The target is a bacterial DUF995 domain-containing protein: MNRTAAVLAFALLPGTGLAQDTPPLTAEAFEALVEGKTMDTHDQGGSYGVETFLPGRRAIWRDAVQCLEGTWRPQDDMICFDYIGEPWAYCWTYHDMGDALMGLYEGNPEAEPIMLYPTDSIVTCDGFLGA

The starting binder is a nanobody: QLQLVESGGGLVQAGGSLRLSCTASGRYYAIGWFRQGPGKEREFVARISSPFGSTYYADSVKGRFTISRDNAKNTLYLQMNSLKSEDTAVYYCAATVGGVFKDPEEVDSWGKGTRVTVSS

A model of the two together, with the target as the first chain:
């Protein structure tokens, strides 16, 4: 049950303001940062997938075993992803760290953060056959 | 309240394989497996650390067990290959709502367990 210290340690990394209750990015700010880019998504185990952001708040998630198309929308202070074929939306708060975005699942400060790093690639599901 | 239902346990010969399943009734952050052998404490086996995230394994099963997920069915799998008598245990599905886990006290929801017996 005790997971608090790791989240606070992330608040002290390079980047600004998020350790001090800086509000999550608005939908408009998030959109401005991600549209037209592919974000390389990391947890403590390293890169585990990428997400391409397209006009119209569309998103394409790709990892080693799947490629999912969907959209994102604001909900409260979160950004929620609805992927075709998935039973639930996946919702995160995002925080601008300068070189990257930090994501917290369901806005939970005790969750292990994810980090999104911009790339110049665009990823599609064309030709993806899965594992 | 998140419900976790395991299946796939049974009797298997050493060197054999078995696949466990765990179906979740809702959302979770991390999900994985613990096991409890005869006379032993419940111990970590494997987890997936976030939706779609990285996998982690206990040293005793690394290279033999593979954790994976079918998102459409909200179902977690544990593929167990090259089974040994030491793998005999009740296997418990485990999930959290916001953190990761390595110790049992960090788990928010438990399944009822499924028994695996490895015979020689």
């Amino acid at each position: 049950m005790n997971r608090t210290a790791a989240v606070l340690a992330f608040a002290l990394l390079p980047g600004t303001g998020l350790a001090q209750d800086t509000p999550p990015l608005t939908a408009e700010a998030f959109e401005a940062l991600v549209e037209g880019k592919t974000m390389d998504t990391h947890d403590q185990g390293g890169s585990y997938g990428v997400e391409t952001f397209l006009p119209g708040r569309r998103a394409i998630w790709r990892d080693a075993v799947q490629c999912l198309e969907g959209t994102w929308r604001p909900q409260d202070d979160m950004i929620c992803f609805d992927y075709i074929g998935e039973p639930w939306a996946y919702c995160w708060t995002y925080h601008d760290m300068g070189d990257a975005l930090m994501g917290l699942y369901e806005g939970n400060p005790e969750a292990e953060p994810i980090m999104l790093y911009p790339t110049d690639s665009i990823v599609t599901c064309d030709g993806f056959l899965g594992a | 309240q998140l419900q976790l239902v395991e299946s796939g346990g049974g009797l298997v010969q050493a060197g054999g394989s078995l696949r466990l399943s765990c179906t979740a009734s809702g959302r979770y952050y991390a999900i994985g497996w613990f096991r409890q052998g005869p006379g032993k404490e419940r111990e970590f086996v494997a987890r997936i650390s976030s939706p779609f995230g990285s996998t982690y394994y206990a040293d005793s099963v690394k290279g033999r067990f593979t954790i994976s997920r079918d998102n459409a069915k909200n179902t977690l799998y544990l593929q167990m290959n090259s089974l040994k008598s030491e793998d005999t245990a009740v296997y418990y599905c485990a999930a959290t709502v916001g953190g990761v886990f390595k110790d049992p006290e960090e788990v928010d929801s438990w399944g009822k367990g499924t028994r695996v017996t490895v015979s020689s």

The site combines the target's strand residues Tyr48, Trp61, Leu68, Tyr83, Tyr90, Trp92 and Tyr105 with loops carrying Trp88 and the acidic Asp43, Glu86 and Glu106. Numbering is sequential along each chain, not an antibody scheme.

All structures and binding outcomes here are computed, not measured. Each variant is built from and compared with the reference, the best design so far.

## Variant 1

Binder Tyr29 lies against target Tyr105 and Glu112, hydrogen-bonding to the latter's backbone; the binder's own Glu106 has no steady contact. Does Tyr29→Asn/Glu106→Asp make the binder less effective?

No, it is predicted to be more effective, and becomes the reference. Asn29 keeps only the Tyr105 contact. Binder Val100 leaves target Glu112, while binder Gly99 gains a backbone hydrogen bond with target Glu110. That loop may settle better, though neither change can be credited alone.

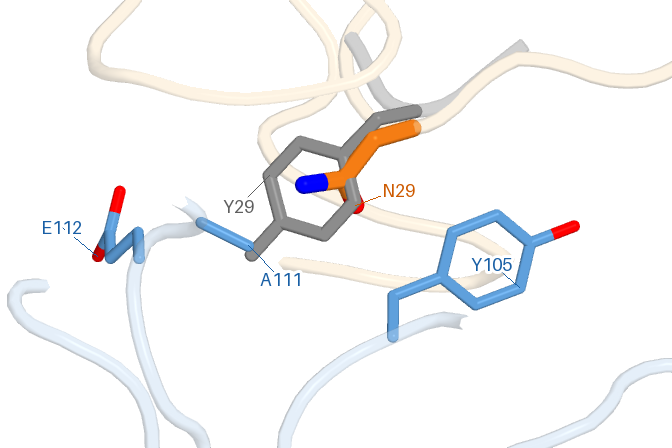
Tyr29→Asn, old side chain gray and new orange, with target Tyr105, Ala111 and Glu112 in blue. Each close-up shows one of several predicted models, with close polar atoms joined by dashes; a bond that most other predictions lack is treated as absent in the text.

## Variant 2

Binder Ser49 hydrogen-bonds to target Asp43, and Pro51 rests on target Tyr90 and Tyr105. Is Ser49→Arg/Pro51→Leu tighter or looser than the reference?

Far looser in the prediction, with no reliable placement. Both larger side chains may crowd the interface.

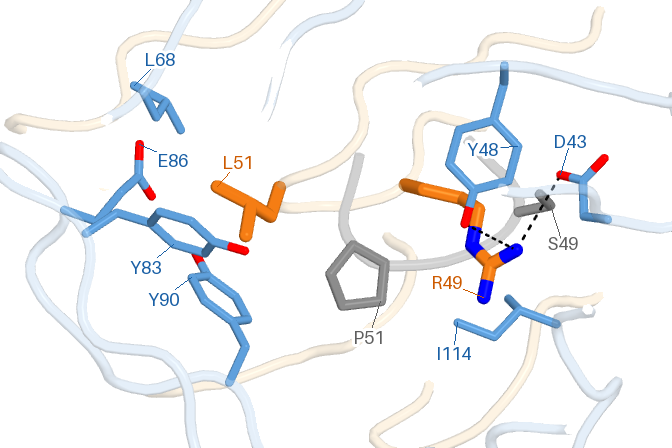
Ser49→Arg/Pro51→Leu with target Asp43, Tyr48 and Tyr90.

## Variant 3

Binder Pro51 contacts target Tyr90 and Tyr105, while Val97 grazes target Asn108. If only improvements are worth keeping, does Pro51→Glu/Val97→Asp qualify?

It doesn't; predicted binding falls sharply, and no convincing complex forms. Two added carboxylates probably suit this aromatic, acid-rimmed site poorly.

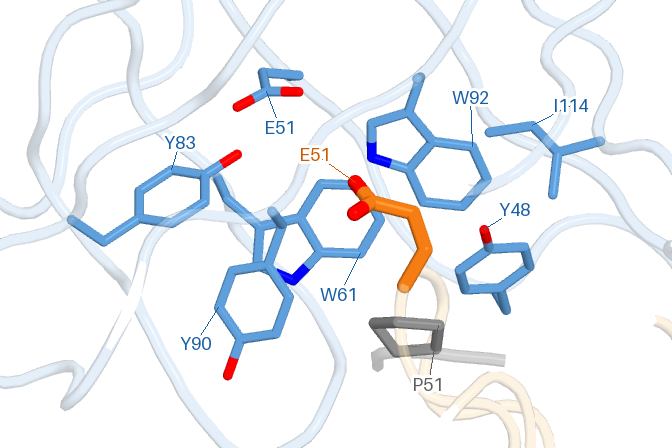
Pro51→Glu laid onto the reference's pose, with target Tyr48, Tyr90 and Trp92.

## Variant 4

Binder Gly26 brushes target Trp88, and Gly53 brushes target Asp43 and Tyr48. Does Gly26→Ile/Gly53→Lys help or harm?

It greatly harms predicted binding, leaving the binder's position uncertain. These loops may need glycine's small size or backbone freedom.

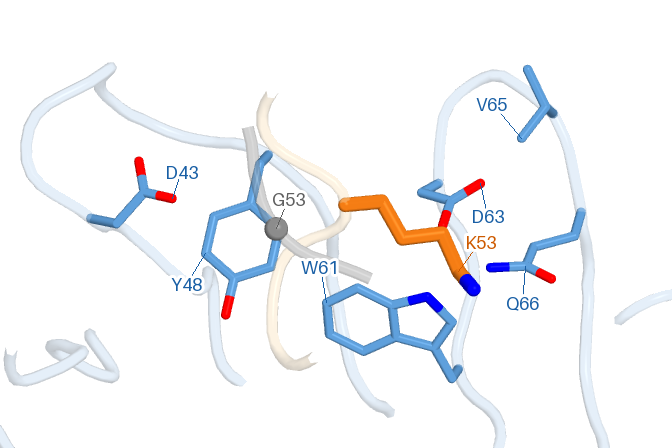
Gly53→Lys laid onto the reference's pose, with target Asp43, Tyr48 and Trp61.

## Variant 5

Binder Arg27 lies on target Trp88 and forms a salt bridge with target Glu106. Binder Phe52 nestles among target Trp61, Leu68, Tyr83, Glu86 and Tyr90. Does Arg27→Ile/Phe52→Tyr weaken binding?

Yes, severely, according to the prediction, which finds no dependable pose. Isoleucine cannot form the salt bridge, and tyrosine's hydroxyl may fit badly in the largely hydrophobic pocket.

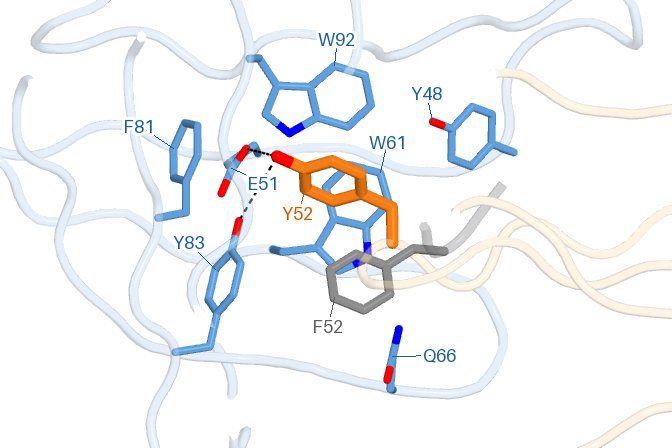
Phe52→Tyr with target Trp61, Tyr83 and Trp92.

## Variant 6

Binder Pro51 meets target Tyr90 and Tyr105; binder Tyr56 touches target Gly45 and hydrogen-bonds to its backbone. Does Pro51→Tyr/Tyr56→Arg bind more tightly or more loosely?

Much more loosely, as modelled, with no settled arrangement. A tyrosine may simply be too big for proline's space.

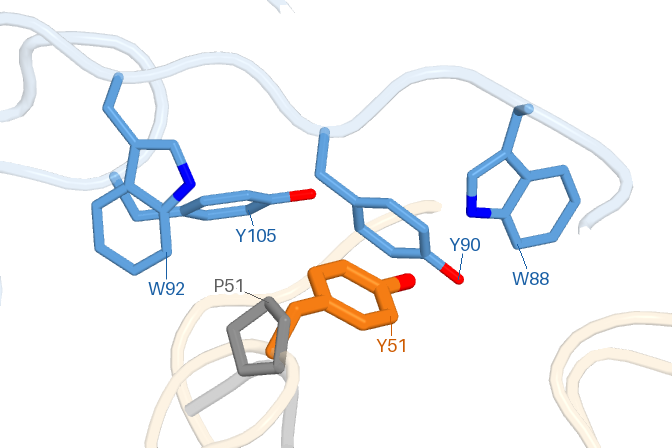
Pro51→Tyr with target Trp88, Tyr90, Trp92 and Tyr105.

## Variant 7

Binder Ser50 skims target Tyr48, Trp92 and Ile114, while binder Ser54 and Tyr56 hydrogen-bond to target Asp43 and Gly45, respectively. Does Ser50→Leu/Ser54→Tyr/Tyr56→Leu count as an improvement?

No; computed binding drops steeply, and no credible pose emerges. Added bulk and lost side-chain hydrogen bonds are plausible causes.

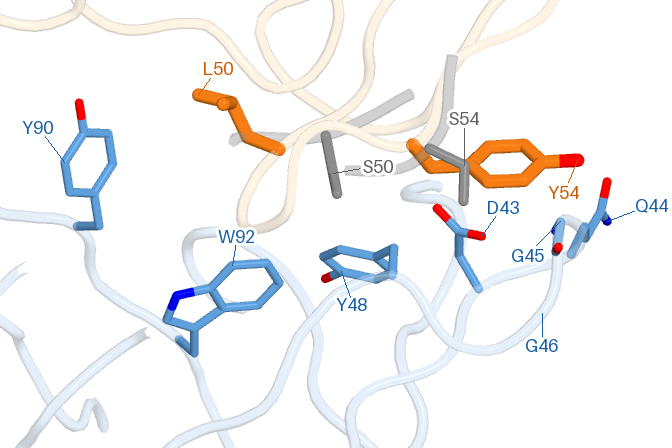
Ser50→Leu/Ser54→Tyr laid onto the reference's pose, with target Asp43, Tyr48 and Trp92.

## Variant 8

Binder Tyr28 and Val97 lightly touch target Tyr105 and Asn108, respectively; binder Thr55 has no steady contact. Is Tyr28→Thr/Thr55→Ile/Val97→Asn helpful or harmful?

Helpful to predicted binding, and all three changes carry forward. Thr28 and Asn97 make backbone hydrogen bonds to target Tyr105 and Asn108, respectively, while Ile55 still lacks a steady partner. The new bonds may outweigh one lost between binder Ser49 and target Asp43.

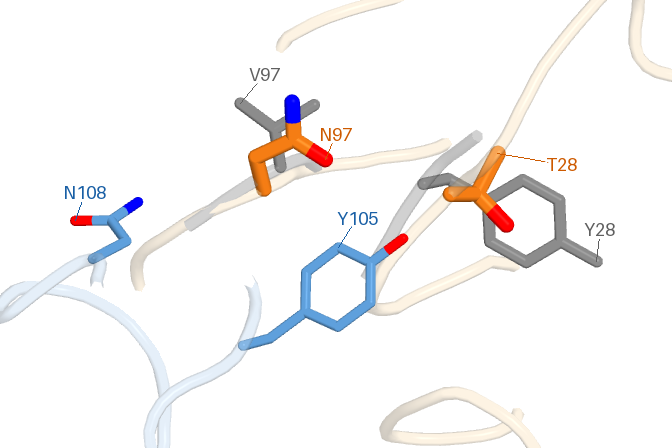
Tyr28→Thr/Val97→Asn with target Tyr105 and Asn108.

## Variant 9

Binder Arg27 engages target Trp88 and Glu106, Phe52 fills the target's Trp61 pocket, and Gly99 pairs backbones with target Glu110. Does Arg27→Tyr/Phe52→Leu/Gly99→Phe leave the binder less effective?

Yes, far less in the prediction, with no trustworthy placement. Disturbing three contact points together is probably too much.

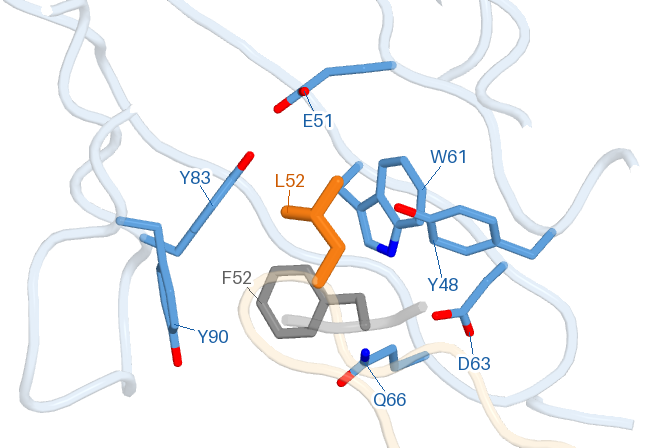
Phe52→Leu with target Trp61, Tyr83 and Tyr90.

## Variant 10

Binder Ser50 grazes target Tyr48, Trp92 and Ile114, and binder Phe52 occupies the aromatic pocket. Is Ser50→Arg/Phe52→Asn a tighter or a looser binder?

It is predicted to be far looser, and its pose is unresolved. Arginine likely lacks room, and small, polar asparagine is a poor substitute for a buried ring.

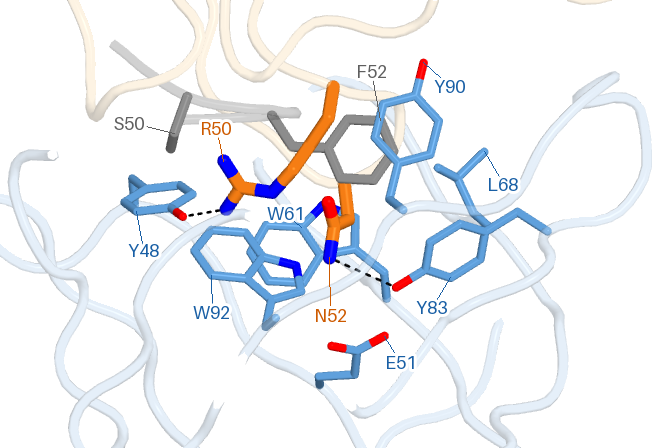
Ser50→Arg/Phe52→Asn with target Tyr48, Trp61 and Tyr83.

## Variant 11

Binder Arg27 contacts target Trp88 and Glu106, while Gly53 just reaches target Asp43 and Tyr48. Does Arg27→Ser/Gly53→Glu earn a place?

It doesn't; modelled binding falls heavily, without a reliable complex. Removing a positive charge and adding a negative one probably clashes with the site's acidity, and position 53 may lack room for any long side chain.

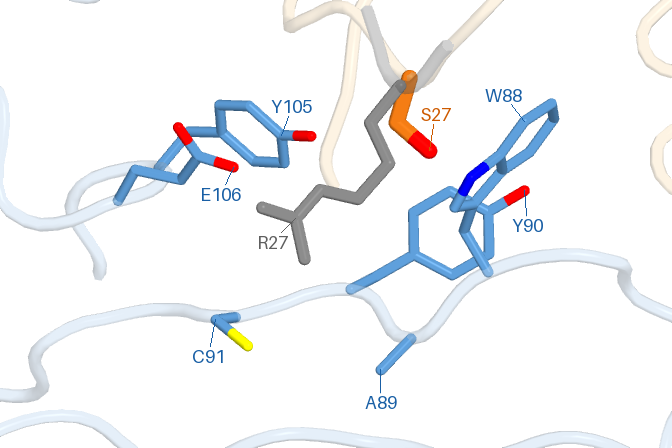
Arg27→Ser laid onto the reference's pose, with target Trp88, Ala89 and Glu106.

## Variant 12

Binder Arg27 meets target Trp88 and Glu106; binder Phe52 touches target Trp61, Gln66, Leu68, Tyr83, Glu86 and Tyr90. Plainly, does Arg27→Lys/Phe52→Leu help or harm?

It harms predicted binding. Lys27 keeps both of arginine's contacts and hydrogen-bonds to the backbone of target Ala89, but Leu52 reaches only Trp61, Leu68 and Tyr83. Binder Ser54 gains contact with target Tyr48, and binder Thr28 loses its hydrogen bond. An underfilled pocket seems the likeliest cause.

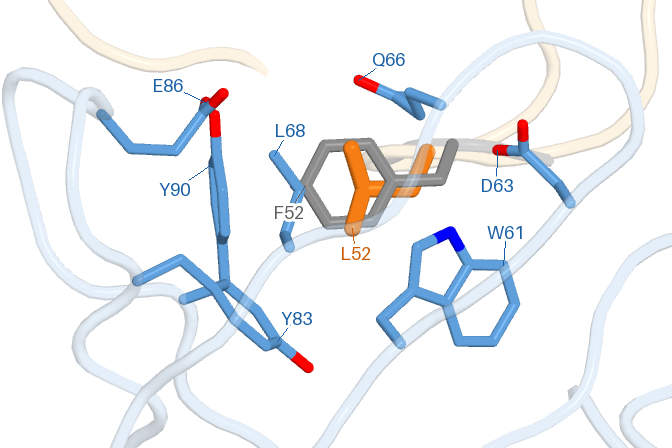
Phe52→Leu with target Trp61, Leu68, Tyr83 and Tyr90.

## Variant 13

Binder Pro51 sits against target Tyr90, Trp92 and Tyr105, and Tyr56 hydrogen-bonds to target Gly45. Does Pro51→Ala/Tyr56→Phe make binding less effective?

Yes, as computed. Ala51 retains only Tyr90, and Phe56 leans on target Gln44 and Gly45 without the hydrogen bond. Binder Thr28 loses its bond to Tyr105, while target Glu86 loses its contact with binder Phe52 and its salt bridge with binder Arg69. Trimming both side chains apparently loosens the wider fit.

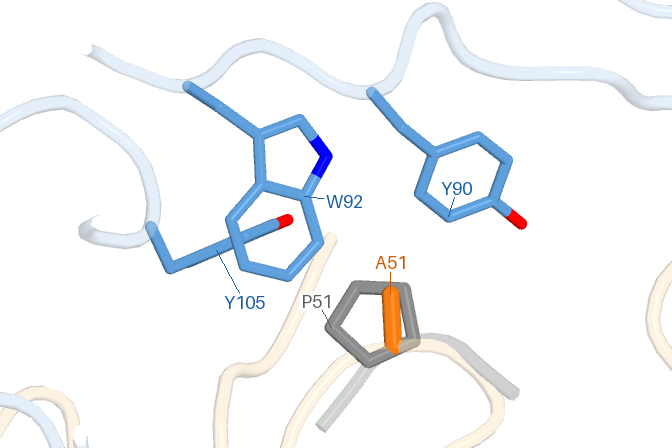
Pro51→Ala with target Tyr90, Trp92 and Tyr105.

## Variant 14

Binder Phe52 fills the pocket, while binder Ser54 and Asn97 hydrogen-bond to target Asp43 and Asn108, respectively. Is Phe52→Tyr/Ser54→Lys/Asn97→His tighter or looser?

Far looser by prediction, with no clear docking position. The extra hydroxyl is again suspect, and lysine, despite its charge, may be too long to replace serine beside Asp43.

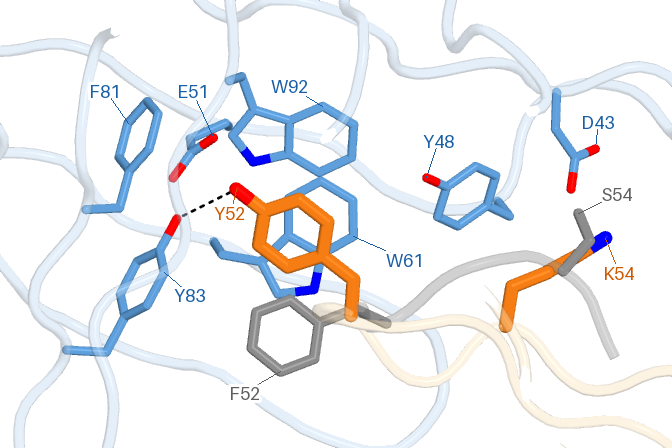
Phe52→Tyr/Ser54→Lys with target Asp43, Trp61 and Tyr83.

## Variant 15

Binder Pro51 touches target Tyr90, Trp92 and Tyr105, and Gly99 bonds to the backbone of target Glu110. Does Pro51→Ile/Gly99→Ser qualify as a gain?

No; expected binding is much weaker, and the pose is uncertain. Branched isoleucine, though hydrophobic, probably cannot reproduce proline's compact shape and backbone constraint.

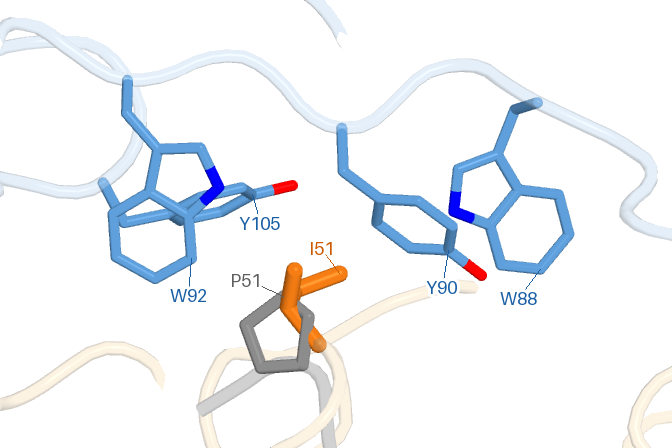
Pro51→Ile with target Trp88, Tyr90, Trp92 and Tyr105.

## Variant 16

On the binder, Arg27 holds target Trp88 and Glu106, Pro51 meets target Tyr90, Trp92 and Tyr105, and Ser54 bonds to target Asp43. Does Arg27→Val/Pro51→Leu/Ser54→Tyr help or hurt?

It badly hurts predicted binding, giving no convincing complex. A lost salt bridge and crowding at two positions could each contribute.

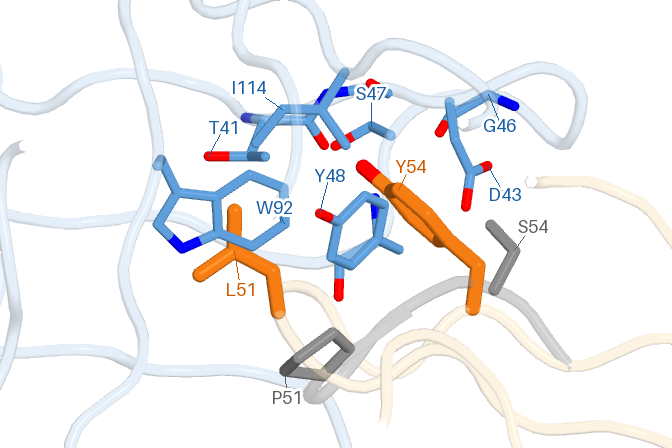
Pro51→Leu/Ser54→Tyr laid onto the reference's pose, with target Asp43, Tyr48 and Trp92.

## Variant 17

Binder Val100 and Val107 have no steady target contacts. Does Val100→Asp/Val107→Ile render the binder less effective?

No, it is modelled as more effective, and both changes are kept. Neither new residue makes a steady contact. Binder Thr28 loses its bond to target Tyr105, and binder Arg69 its links to target Glu86 and Tyr90, so the contacts do not explain the gain.

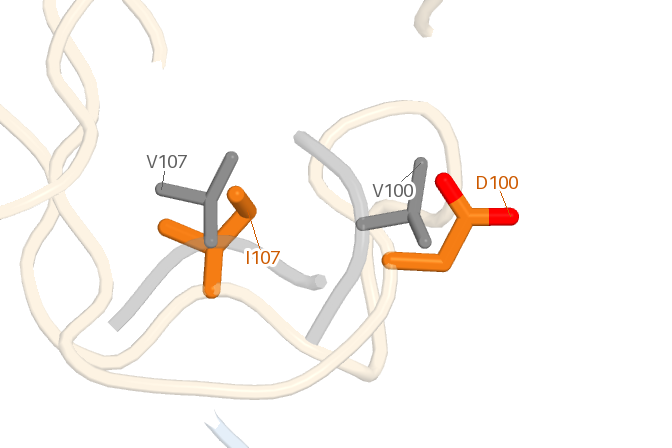
Val100→Asp/Val107→Ile, with no target residue close enough to be drawn.

## Which design comes out best?

Variant 17 does: QLQLVESGGGLVQAGGSLRLSCTASGRTNAIGWFRQGPGKEREFVARISSPFGSIYYADSVKGRFTISRDNAKNTLYLQMNSLKSEDTAVYYCAATNGGDFKDPEDIDSWGKGTRVTVSS

It carries Tyr28→Thr/Tyr29→Asn/Thr55→Ile/Val97→Asn/Val100→Asp/Glu106→Asp/Val107→Ile. It is predicted to bind far better than the start, although its modelled interface is only moderately confident.

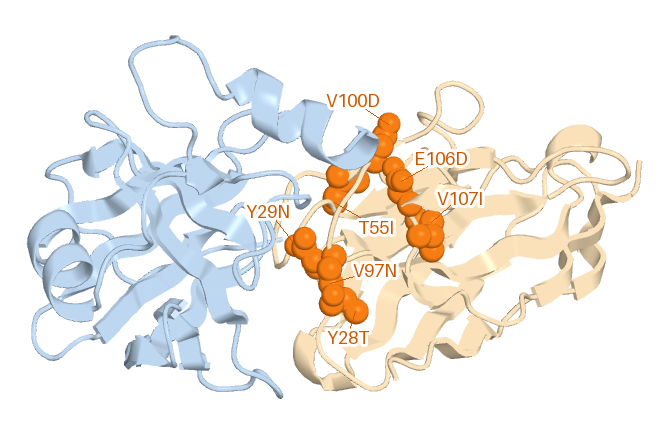
The final complex, target pale blue and binder pale orange, with side chains that differ from the start as orange spheres.

## What does this target want from a binder?

The predictions favor keeping the binder's central contacts: compact Pro51 against target Tyr90, Trp92 and Tyr105, and the plain aromatic ring of Phe52 in the target's Trp61 pocket. Around them, they favor a long, positive side chain at binder position 27 for target Trp88 and Glu106, small Ser54 for target Asp43, and Tyr56's hydroxyl for target Gly45.

Predicted gains come from outside that core, in variants with smaller polar residues at binder positions 28 and 29, backbone bonds from binder Asn97 and Gly99 to target Asn108 and Glu110, and some changes without direct contacts. The predictions disfavor replacing binder Pro51 or Phe52, adding bulk at 50, 53 or 54, and removing the charge at 27. Because every variant combines changes, each single-position preference remains an inference.